The binder covers a surface of helices and loops on a mismatch-specific DNA glycosylase from Micrococcales. This surface includes a helical patch of leucine and alanine, a loop with an exposed proline, and several arginines. All structures here are computed, and every verdict on binding is a prediction drawn from the modeled interface, not a measurement.

Target sequence: MLPDLLAPGLRAVFCGTAPGLASAARGHYYAGPGNRFWPFLHEAGIVPEPLGPEDDSRVLAHGIGLTDLVKTLAQSHDRGLPYDVPALAAKVAAHRPAWIAFTSKEAGMQAARWLGRPRPGLGEQGWTFEGARVFVLPSPSGRNQGRAAYDGRATRLAWWSELGRLLG

The starting design is a 77-residue minibinder: MLKFYKLEKIPEAMYFIFKDGDYELIIEGLKVGPNEIEVGYIYFDIEIHDEKLKKRAIKRAKKLLKKLVKKFGIKLN

Folding the sequences together gives this model.
């Protein structure tokens, strides 16, 4: 599985559901063919240089952390995942990032459900997660291309760019 | 024009990557036996809103896939 990339006081921690098969096999975050995570980070202005999966540990130098709700298995879909929101809560409490950014509606929903809140839409949330501000992003995976996954915006990048502006 | 770009392999799957200038189309070949695959997801790396373009690209990619698996000696289930 992939190790957490965390440090105290990060600008944002990005949290997905679980690593996909290709990412786990390659040992790097968001390494599946067609995944737009790394291009989005740069295009949204969140990191100042283009990075790829092989550079995933370098995100810490830019104040960015990476984790997943499931650290015990790899899966290309979200069905039946053993989500560990209490473990995520402990990590956020310990590291105190300014933001937690969920990289899919499913990941955001798990956090909201754990807090007793309704299913979230994309974007900045009106609630915090262990003191961190919360943003829910459309998945960077190429498998989810429908308008419904984007809550009315034409592109996923529109949402990623909004987060980039909020992070300053 | 959509063309074969590269093949990427992991133990569980093969990814046939096709390119047409500004986009990639990916066909996931899930391993179901020795040198045998079954088509899984077919997807694009970016948003393609033109449904006619998407359908034409997928049709062409599937035709190219049939030629590639024959060329590489891969059984397509």
């Amino acid at each position: 599985m992939l190790p957490d990339l965390l440090a105290p006081g990060l600008r944002a921690v990005f949290c997905g559901t679980a690593p996909g098969l290709a990412s786990a096999a390659r040992g790097h975050y968001y390494a599946g063919p067609g995944n737009r995570f790394w291009p989005f980070l740069h295009e949204a202005g969140i990191v100042p240089e283009p990075l790829g999966p092989e550079d995933d540990s370098r995100v810490l130098a830019h104040g960015i952390g990476l984790t997943d709700l499931v650290k015990t298995l790899a899966q290309s879909h979200d069905r039946g995942l053993p989500y560990d929101v209490p473990a995520l809560a402990a990590k956020v409490a310990a590291h105190r990032p300014a933001w937690i950014a969920f990289t899919s509606k499913e990941a955001g929903m798990q956090a909201a459900r754990w807090l007793g809140r309704p299913r979230p839409g994309l974007g900045e949330q009106g609630w915090t997660f262990e003191g961190a501000r919360v943003f829910v992003l459309p998945s960077p995976s190429g498998r989810n291309q429908g308008r419904a996954a984007y809550d009315g915006r034409a592109t996923r990048l529109a949402w990623w760019s909004e987060l980039g502006r909020l992070l300053g | 024009m959509l063309k074969f770009y590269k093949l990427e392999k992991i133990p569980e799957a093969m990814y046939f990557i096709f390119k047409d200038g500004d986009y990639e189309l990916i066909i996931e070949g899930l391993k179901v036996g020795p040198n045998e695959i079954e088509v899984g997801y077919i997807y694009f790396d970016i948003e393609i809103h033109d449904e006619k373009l998407k359908k034409r690209a997928i049709k062409r990619a599937k035709k190219l896939l049939k030629k590639l698996v024959k060329k590489f000696g891969i059984k397509l289930n």

Each step makes substitutions in the binder and is compared with the reference, the best design up to that point. Residues belong to the binder unless marked as the target's.

## Step 1

G33 in strand 3 has no steady target contact, while loop residue H49 hydrogen-bonds to the backbone of target A154. What does G33N/H49D do?

Result: The pair is predicted to be harmless, and the reference stays. N33 also makes no steady contact. D49 gives up the hydrogen bond but packs on target R147 and forms a salt bridge with it, plausibly an even trade.

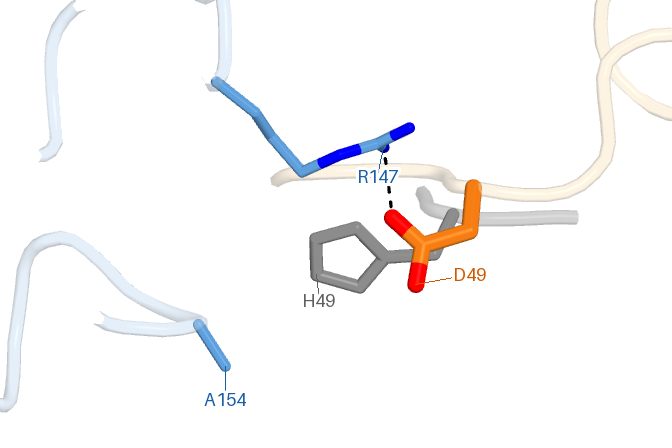
H49D is shown with target R147 and A154, with the old side chain gray, the new one orange and target residues blue. Throughout, dashed lines are the polar contacts of just the one model drawn; the discussion ignores those that don't recur across predictions.

## Step 2

In the same loop, the I46 backbone hydrogen-bonds to target Q145. E47 packs on target Y150, T155 and R156, holding the last by a salt bridge and a hydrogen bond to its backbone. R60 in helix 1 has no steady contact. How does I46D/E47G/R60E fare?

Result: It comes out behind in the prediction. D46 reaches target R36 and forms a salt bridge with target R156, but G47 and E60 make no steady contact. The pose shifts, and the hydrogen bonds from Y43 to target P33 and from D45 to target R156 disappear. Losing the side chain at 47 probably removes an anchor.

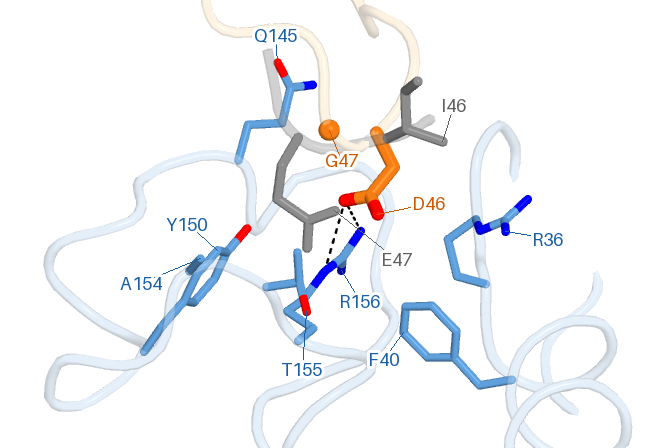
E47G and I46D are shown with target R36, Q145, Y150, T155 and R156.

## Step 3

Y15 in strand 2 packs on target P33. The backbones of F44 in strand 4 and of I46 hydrogen-bond to target Q145. What follows from Y15W/F44D/I46M?

Result: The set is predicted to be severely damaging, and the binder has no dependable placement. Tryptophan may crowd the proline, or aspartate may destabilize the strand, but the effects cannot be separated.

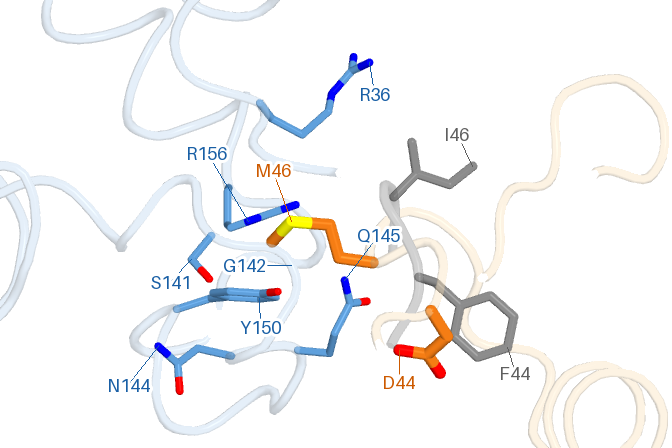
I46M and F44D are overlaid on the reference pose near target R36, Q145 and R156.

## Step 4

D45 packs on target G34, and its backbone hydrogen-bonds to target R156. Next to it, I46 bonds to target Q145 and E47 holds target Y150, T155 and R156. How does the loop respond to D45A/I46S/E47F?

Result: The variant falls far behind in the prediction, with no reliable binding geometry. Removing both carboxylates probably leaves the loop poorly matched to its arginine-rich surroundings.

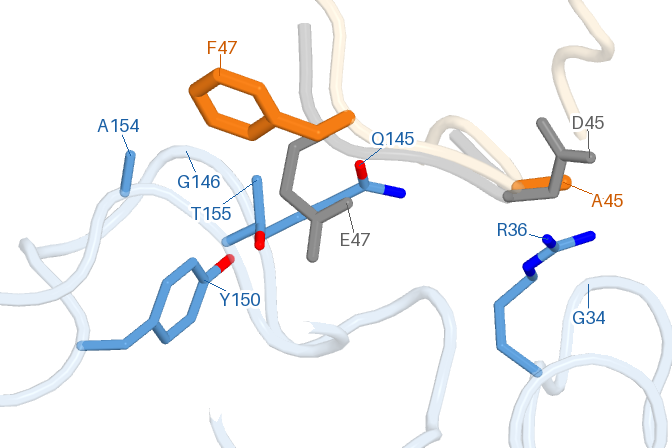
E47F and D45A are shown with target G34, R36, Y150 and T155.

## Step 5

Y41 in strand 4 packs on target R143, and E47 lies against target Y150, T155 and R156. What is the effect of Y41D/E47D?

Result: The pair is predicted to be harmful. D41 forms a salt bridge with target R143, but E28 loses its own bridge to that arginine. D47 keeps only the salt bridge to target R156, and Y43 and D45 lose their hydrogen bond to target P33 and packing on target G34, respectively. The new charge pair apparently does not cover these losses.

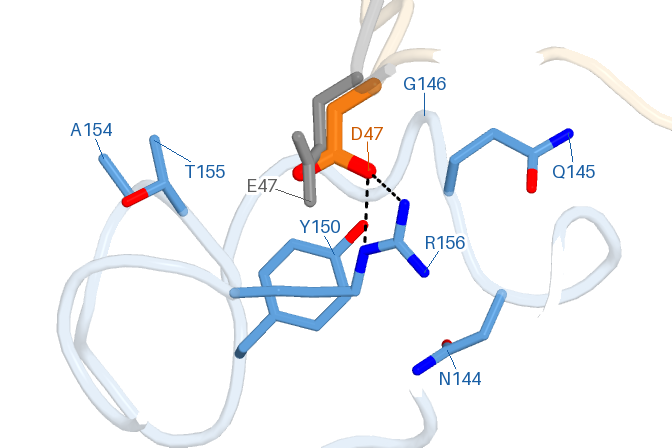
E47D is shown with target Y150, T155 and R156.

## Step 6

I10 in strand 1 packs on the helical patch of target L21, A22 and A25, and the F44 backbone bonds to target Q145. Where does I10L/F44L land?

Result: It is predicted to be highly damaging, and the model cannot place the binder with confidence. Both positions stay hydrophobic, so shape may matter. Isoleucine branches close to the backbone and suits a strand better than leucine, though F44L could also be responsible.

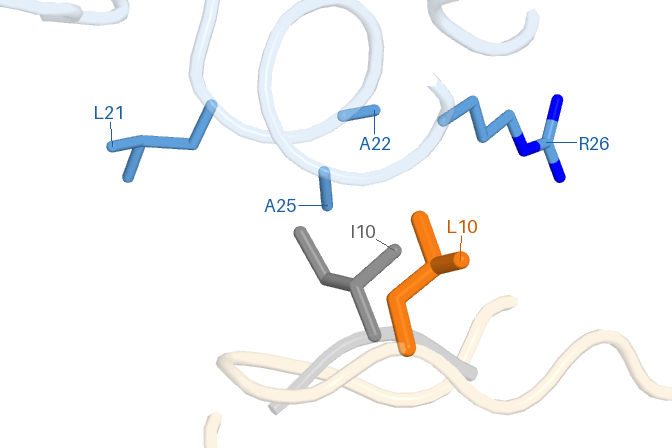
I10L is shown with target L21, A22, A25 and R26.

## Step 7

I46 bonds through its backbone to target Q145, and H49 bonds to the backbone of target A154. What does I46D/H49D do?

Result: This variant comes out behind in the prediction. D46 hydrogen-bonds to target N144 and forms a salt bridge with target R156, while D49 only packs on target R147. The hydrogen bonds from Y43 to target P33 and from F44 to target Q145 are lost. As in step 2, D46 may be drawing the loop toward the arginine at its neighbors' expense.

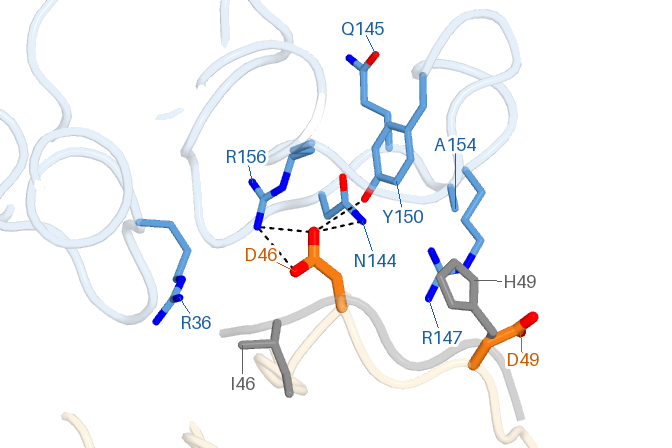
I46D and H49D are shown with target N144, Q145, R147, A154 and R156.

## Step 8

I10 sits on target L21, A22 and A25, loop residue P11 grazes target A25, and Y41 packs on target R143. How does I10T/P11W/Y41K fare?

Result: The prediction puts it far behind, with no trustworthy pose. Threonine offers less hydrophobic surface, tryptophan removes proline's constraint on the loop, and lysine brings positive charge toward an arginine. Any of these could contribute.

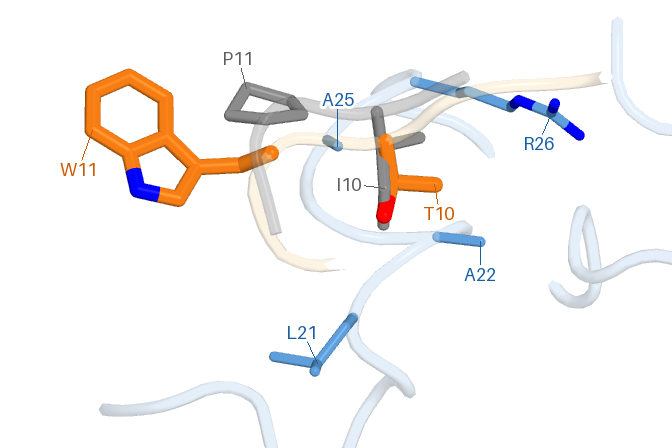
I10T and P11W are overlaid on the reference pose near target L21, A22 and A25.

## Step 9

G40 in strand 4 has no steady contact. E47 holds target Y150, T155 and R156, and H49 bonds to target A154. What follows from G40K/E47D/H49D?

Result: The set is predicted to be strongly advantageous and becomes the reference. D47 keeps the packing on target T155 and both polar links to target R156. D49 forms a salt bridge with target R147, and E12 now packs on target L21.

K40 makes no steady contact, although replacing glycine may steady the strand. Both aspartates have appeared before without a gain, so the benefit may come from K40 or from the combination. The contacts alone do not explain its size.

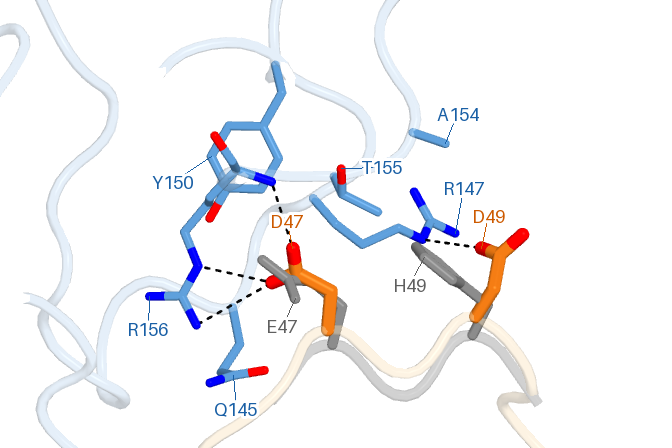
E47D and H49D are shown with target R147, Y150, A154, T155 and R156.

## Step 10

In the new reference, I10 still covers target L21, A22 and A25, and Y41 packs on target R143. Loop residue I48 has no steady contact. What does I10Y/Y41E/I48E do?

Result: It is predicted to be very harmful, leaving the binder's position uncertain. Tyrosine may fit the small helical patch poorly, and glutamate at 48 may disturb the binder's own packing.

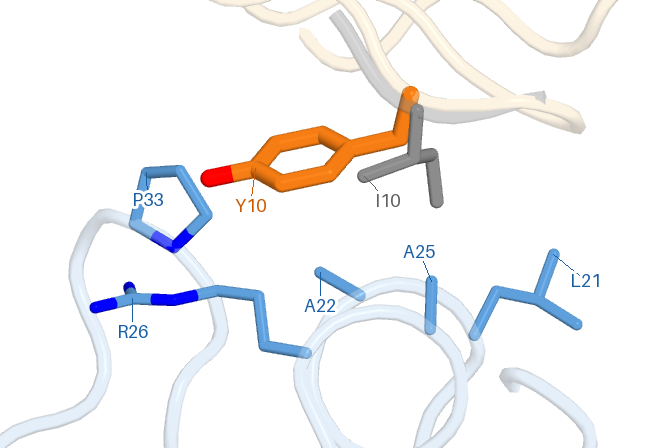
I10Y is shown with target L21, A22, A25 and R26.

## Step 11

The F44 backbone bonds to target Q145, D49 forms a salt bridge with target R147, and E51 in helix 1 has no steady contact. Where does F44Y/D49L/E51K land?

Result: It comes out far behind in the prediction. Y44 packs on target Q145 without the hydrogen bond, and L49 and K51 make no steady contact. D45 gains a salt bridge to target R156, but the links from E28 to target R143 and from Y43 to target P33 break. A less acidic binder probably suits this basic surface less well.

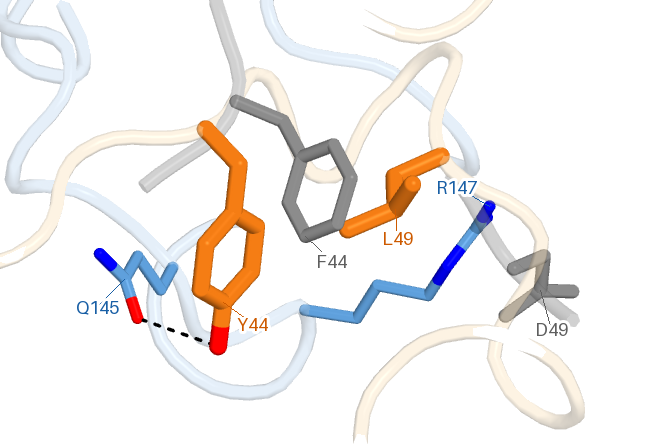
F44Y and D49L are shown with target Q145 and R147.

## Step 12

I10 packs on target L21, A22 and A25, loop residue E12 also packs on target L21, and E51 has no steady contact. What is the effect of I10T/E12D/E51P?

Result: The set is predicted to be severely damaging. T10 retains target A22 and A25 but loses L21, which D12 still touches. D45 loses its hydrogen bond to target R156. Thinner hydrophobic packing may contribute, as may P51, which makes no steady contact but could reshape the helix following the binding loop.

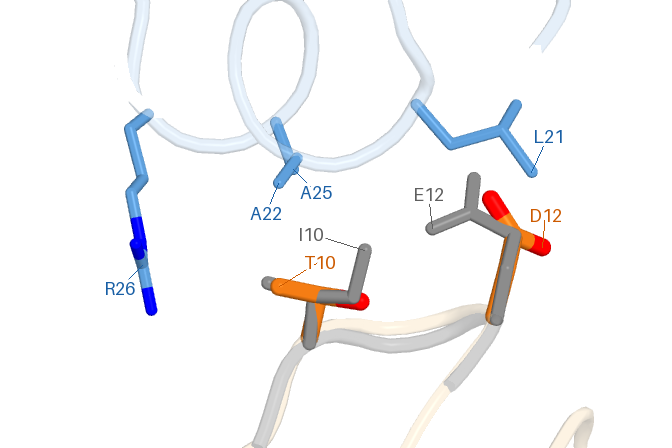
I10T and E12D are shown with target L21, A22 and A25.

## Step 13

In strand 1, E8 forms a salt bridge with target R26, and I10 covers the adjacent helical patch. How does E8K/I10A fare?

Result: The pair trails far behind in the prediction and yields no convincing pose. Lysine would repel the arginine and alanine would cover less of the patch, so both holds on this helix probably weaken.

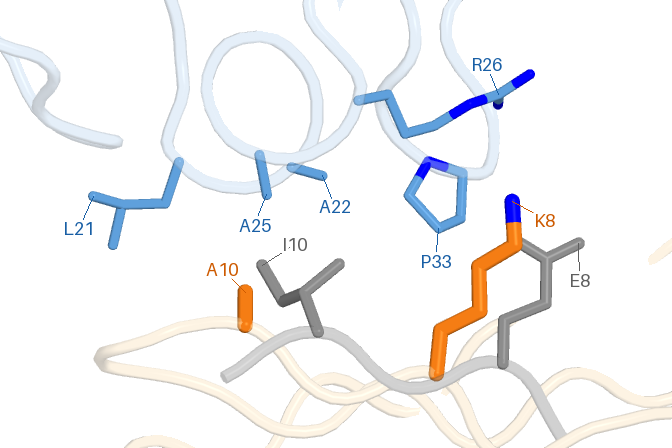
I10A and E8K are shown with target L21, A22, A25 and R26.

## Step 14

Y15 now packs on target A22 and P33. D45 packs on target G34 and bonds through its backbone to target R156. What follows from Y15R/D45E?

Result: This is predicted to be very harmful, with no dependable placement. Arginine replaces an aromatic ring well suited to packing on proline, and the longer glutamate may not fit against target G34. Neither is tested alone.

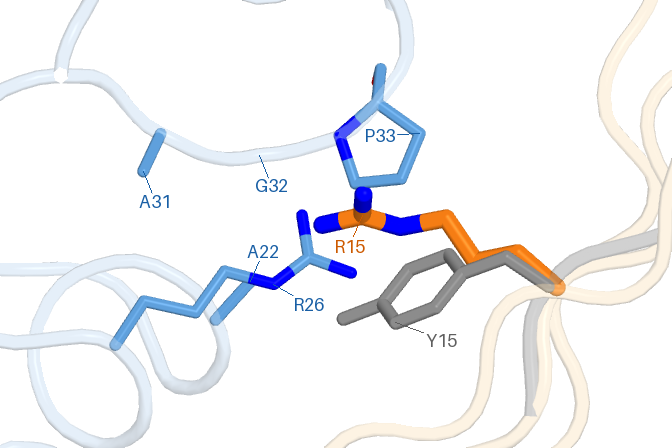
Y15R is overlaid on the reference pose near target A22, R26 and P33.

## Step 15

Y41 packs on target R143. D47 packs on target T155 and R156, with a hydrogen bond and a salt bridge to the latter. What does Y41S/D47E do?

Result: The pair is predicted to be tolerated, and the reference is unchanged. S41 only brushes target R143. E47 keeps both polar links and packs on target Y150 and T155, while I46 settles against target R36. This suggests that the ring at 41 is dispensable and that either acid can serve at 47.

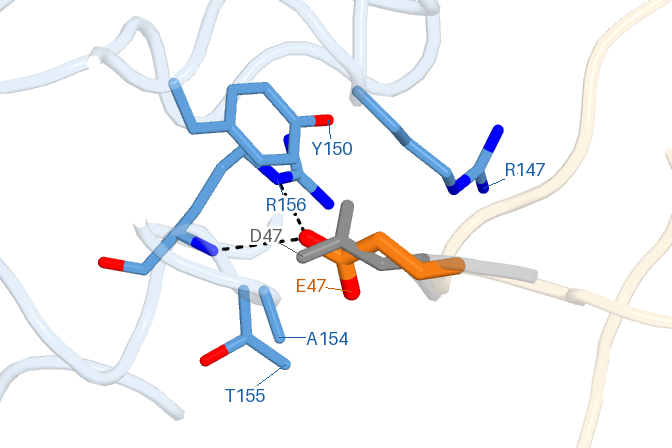
D47E is shown with target Y150, T155 and R156.

## Step 16

Y41 packs on target R143, and I46 makes only glancing contact with target R36, Q145 and R156. Where does Y41D/I46D land?

Result: The pair is predicted to be helpful and becomes the reference. D41 forms a salt bridge with target R143, and this time E28 keeps its own. D46 just grazes target R156. I26 gains packing on target G34, while E12 leaves target L21.

Both substitutions appear in earlier variants that fall behind. The difference may be that they now add negative charge near arginines without displacing the central contacts.

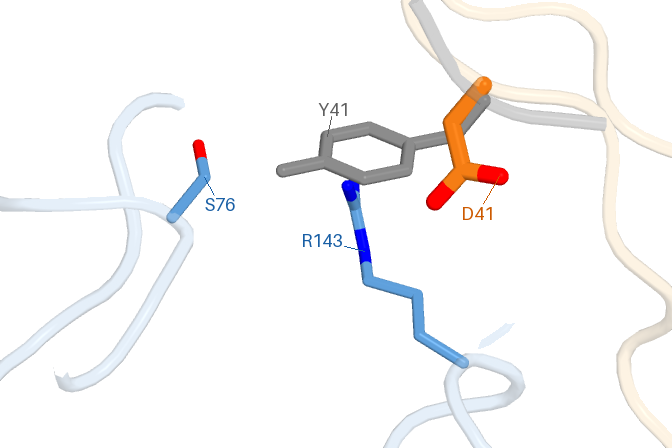
Y41D is shown with target S76 and R143.

## Step 17

Y43 in strand 4 hydrogen-bonds to the backbone of target P33 and packs on target G142 and R143. D47 packs on target Y150, T155 and R156, hydrogen-bonds to Y150 and R156, and forms a salt bridge with R156. How does Y43R/D47Y fare?

Result: It comes out behind in the prediction. R43 keeps the packing but loses the hydrogen bond and puts positive charge beside target R143. Y47 packs on target R147 and Y150 and bonds through its backbone to target Q145, but lets go of R156. D45 gains a salt bridge with target R36, apparently too little to compensate.

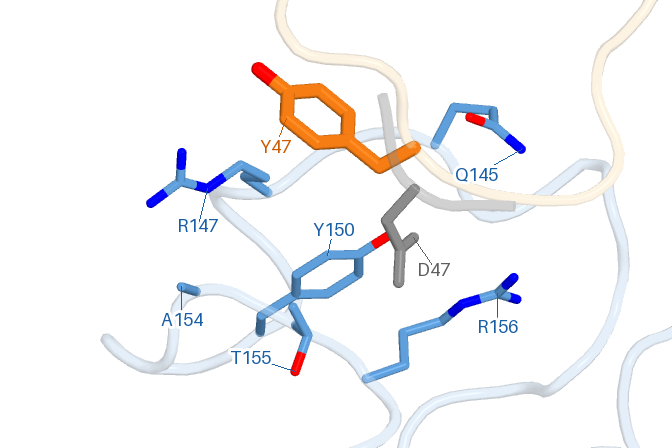
D47Y is shown with target Q145, R147, Y150, T155 and R156.

## What the predictions favor

The best design overall comes from step 16. It carries G40K/Y41D/I46D/E47D/H49D and is far ahead of the start in the prediction, with a confidently modeled interface.

Final sequence: MLKFYKLEKIPEAMYFIFKDGDYELIIEGLKVGPNEIEVKDIYFDDDIDDEKLKKRAIKRAKKLLKKLVKKFGIKLN

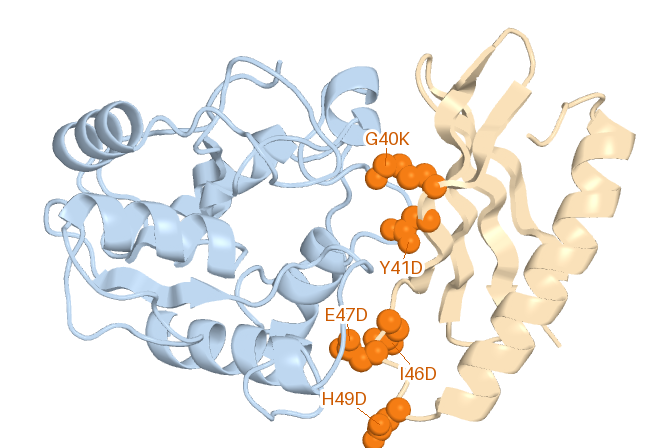
The final complex is shown with the target pale blue, the binder pale orange and side chains that differ from the start as orange spheres.

The predictions favor acidic side chains facing the target's arginines: E8 at R26, E28 and D41 at R143, D47 at R156 and D49 at R147. Position 47 accepts aspartate or glutamate, and 41 also tolerates serine. K40 and D46 belong to the best design, but their separate contributions are unknown.

The nonpolar contacts call for I10 on target L21, A22 and A25, and for Y15, I17 and I26 around target P33. Y43 and D45 hold the center, at target P33, G34, G142, R143 and R156. Every variant that replaces I10, Y15, F44 or D45 falls far behind, though always with other substitutions present.

The predictions argue against positive charge beside the arginines and against removing the acid at 47. They also argue against new salt bridges that displace existing contacts, especially the hydrogen bond from Y43 to the backbone of target P33, whose loss repeatedly accompanies weaker predicted binding.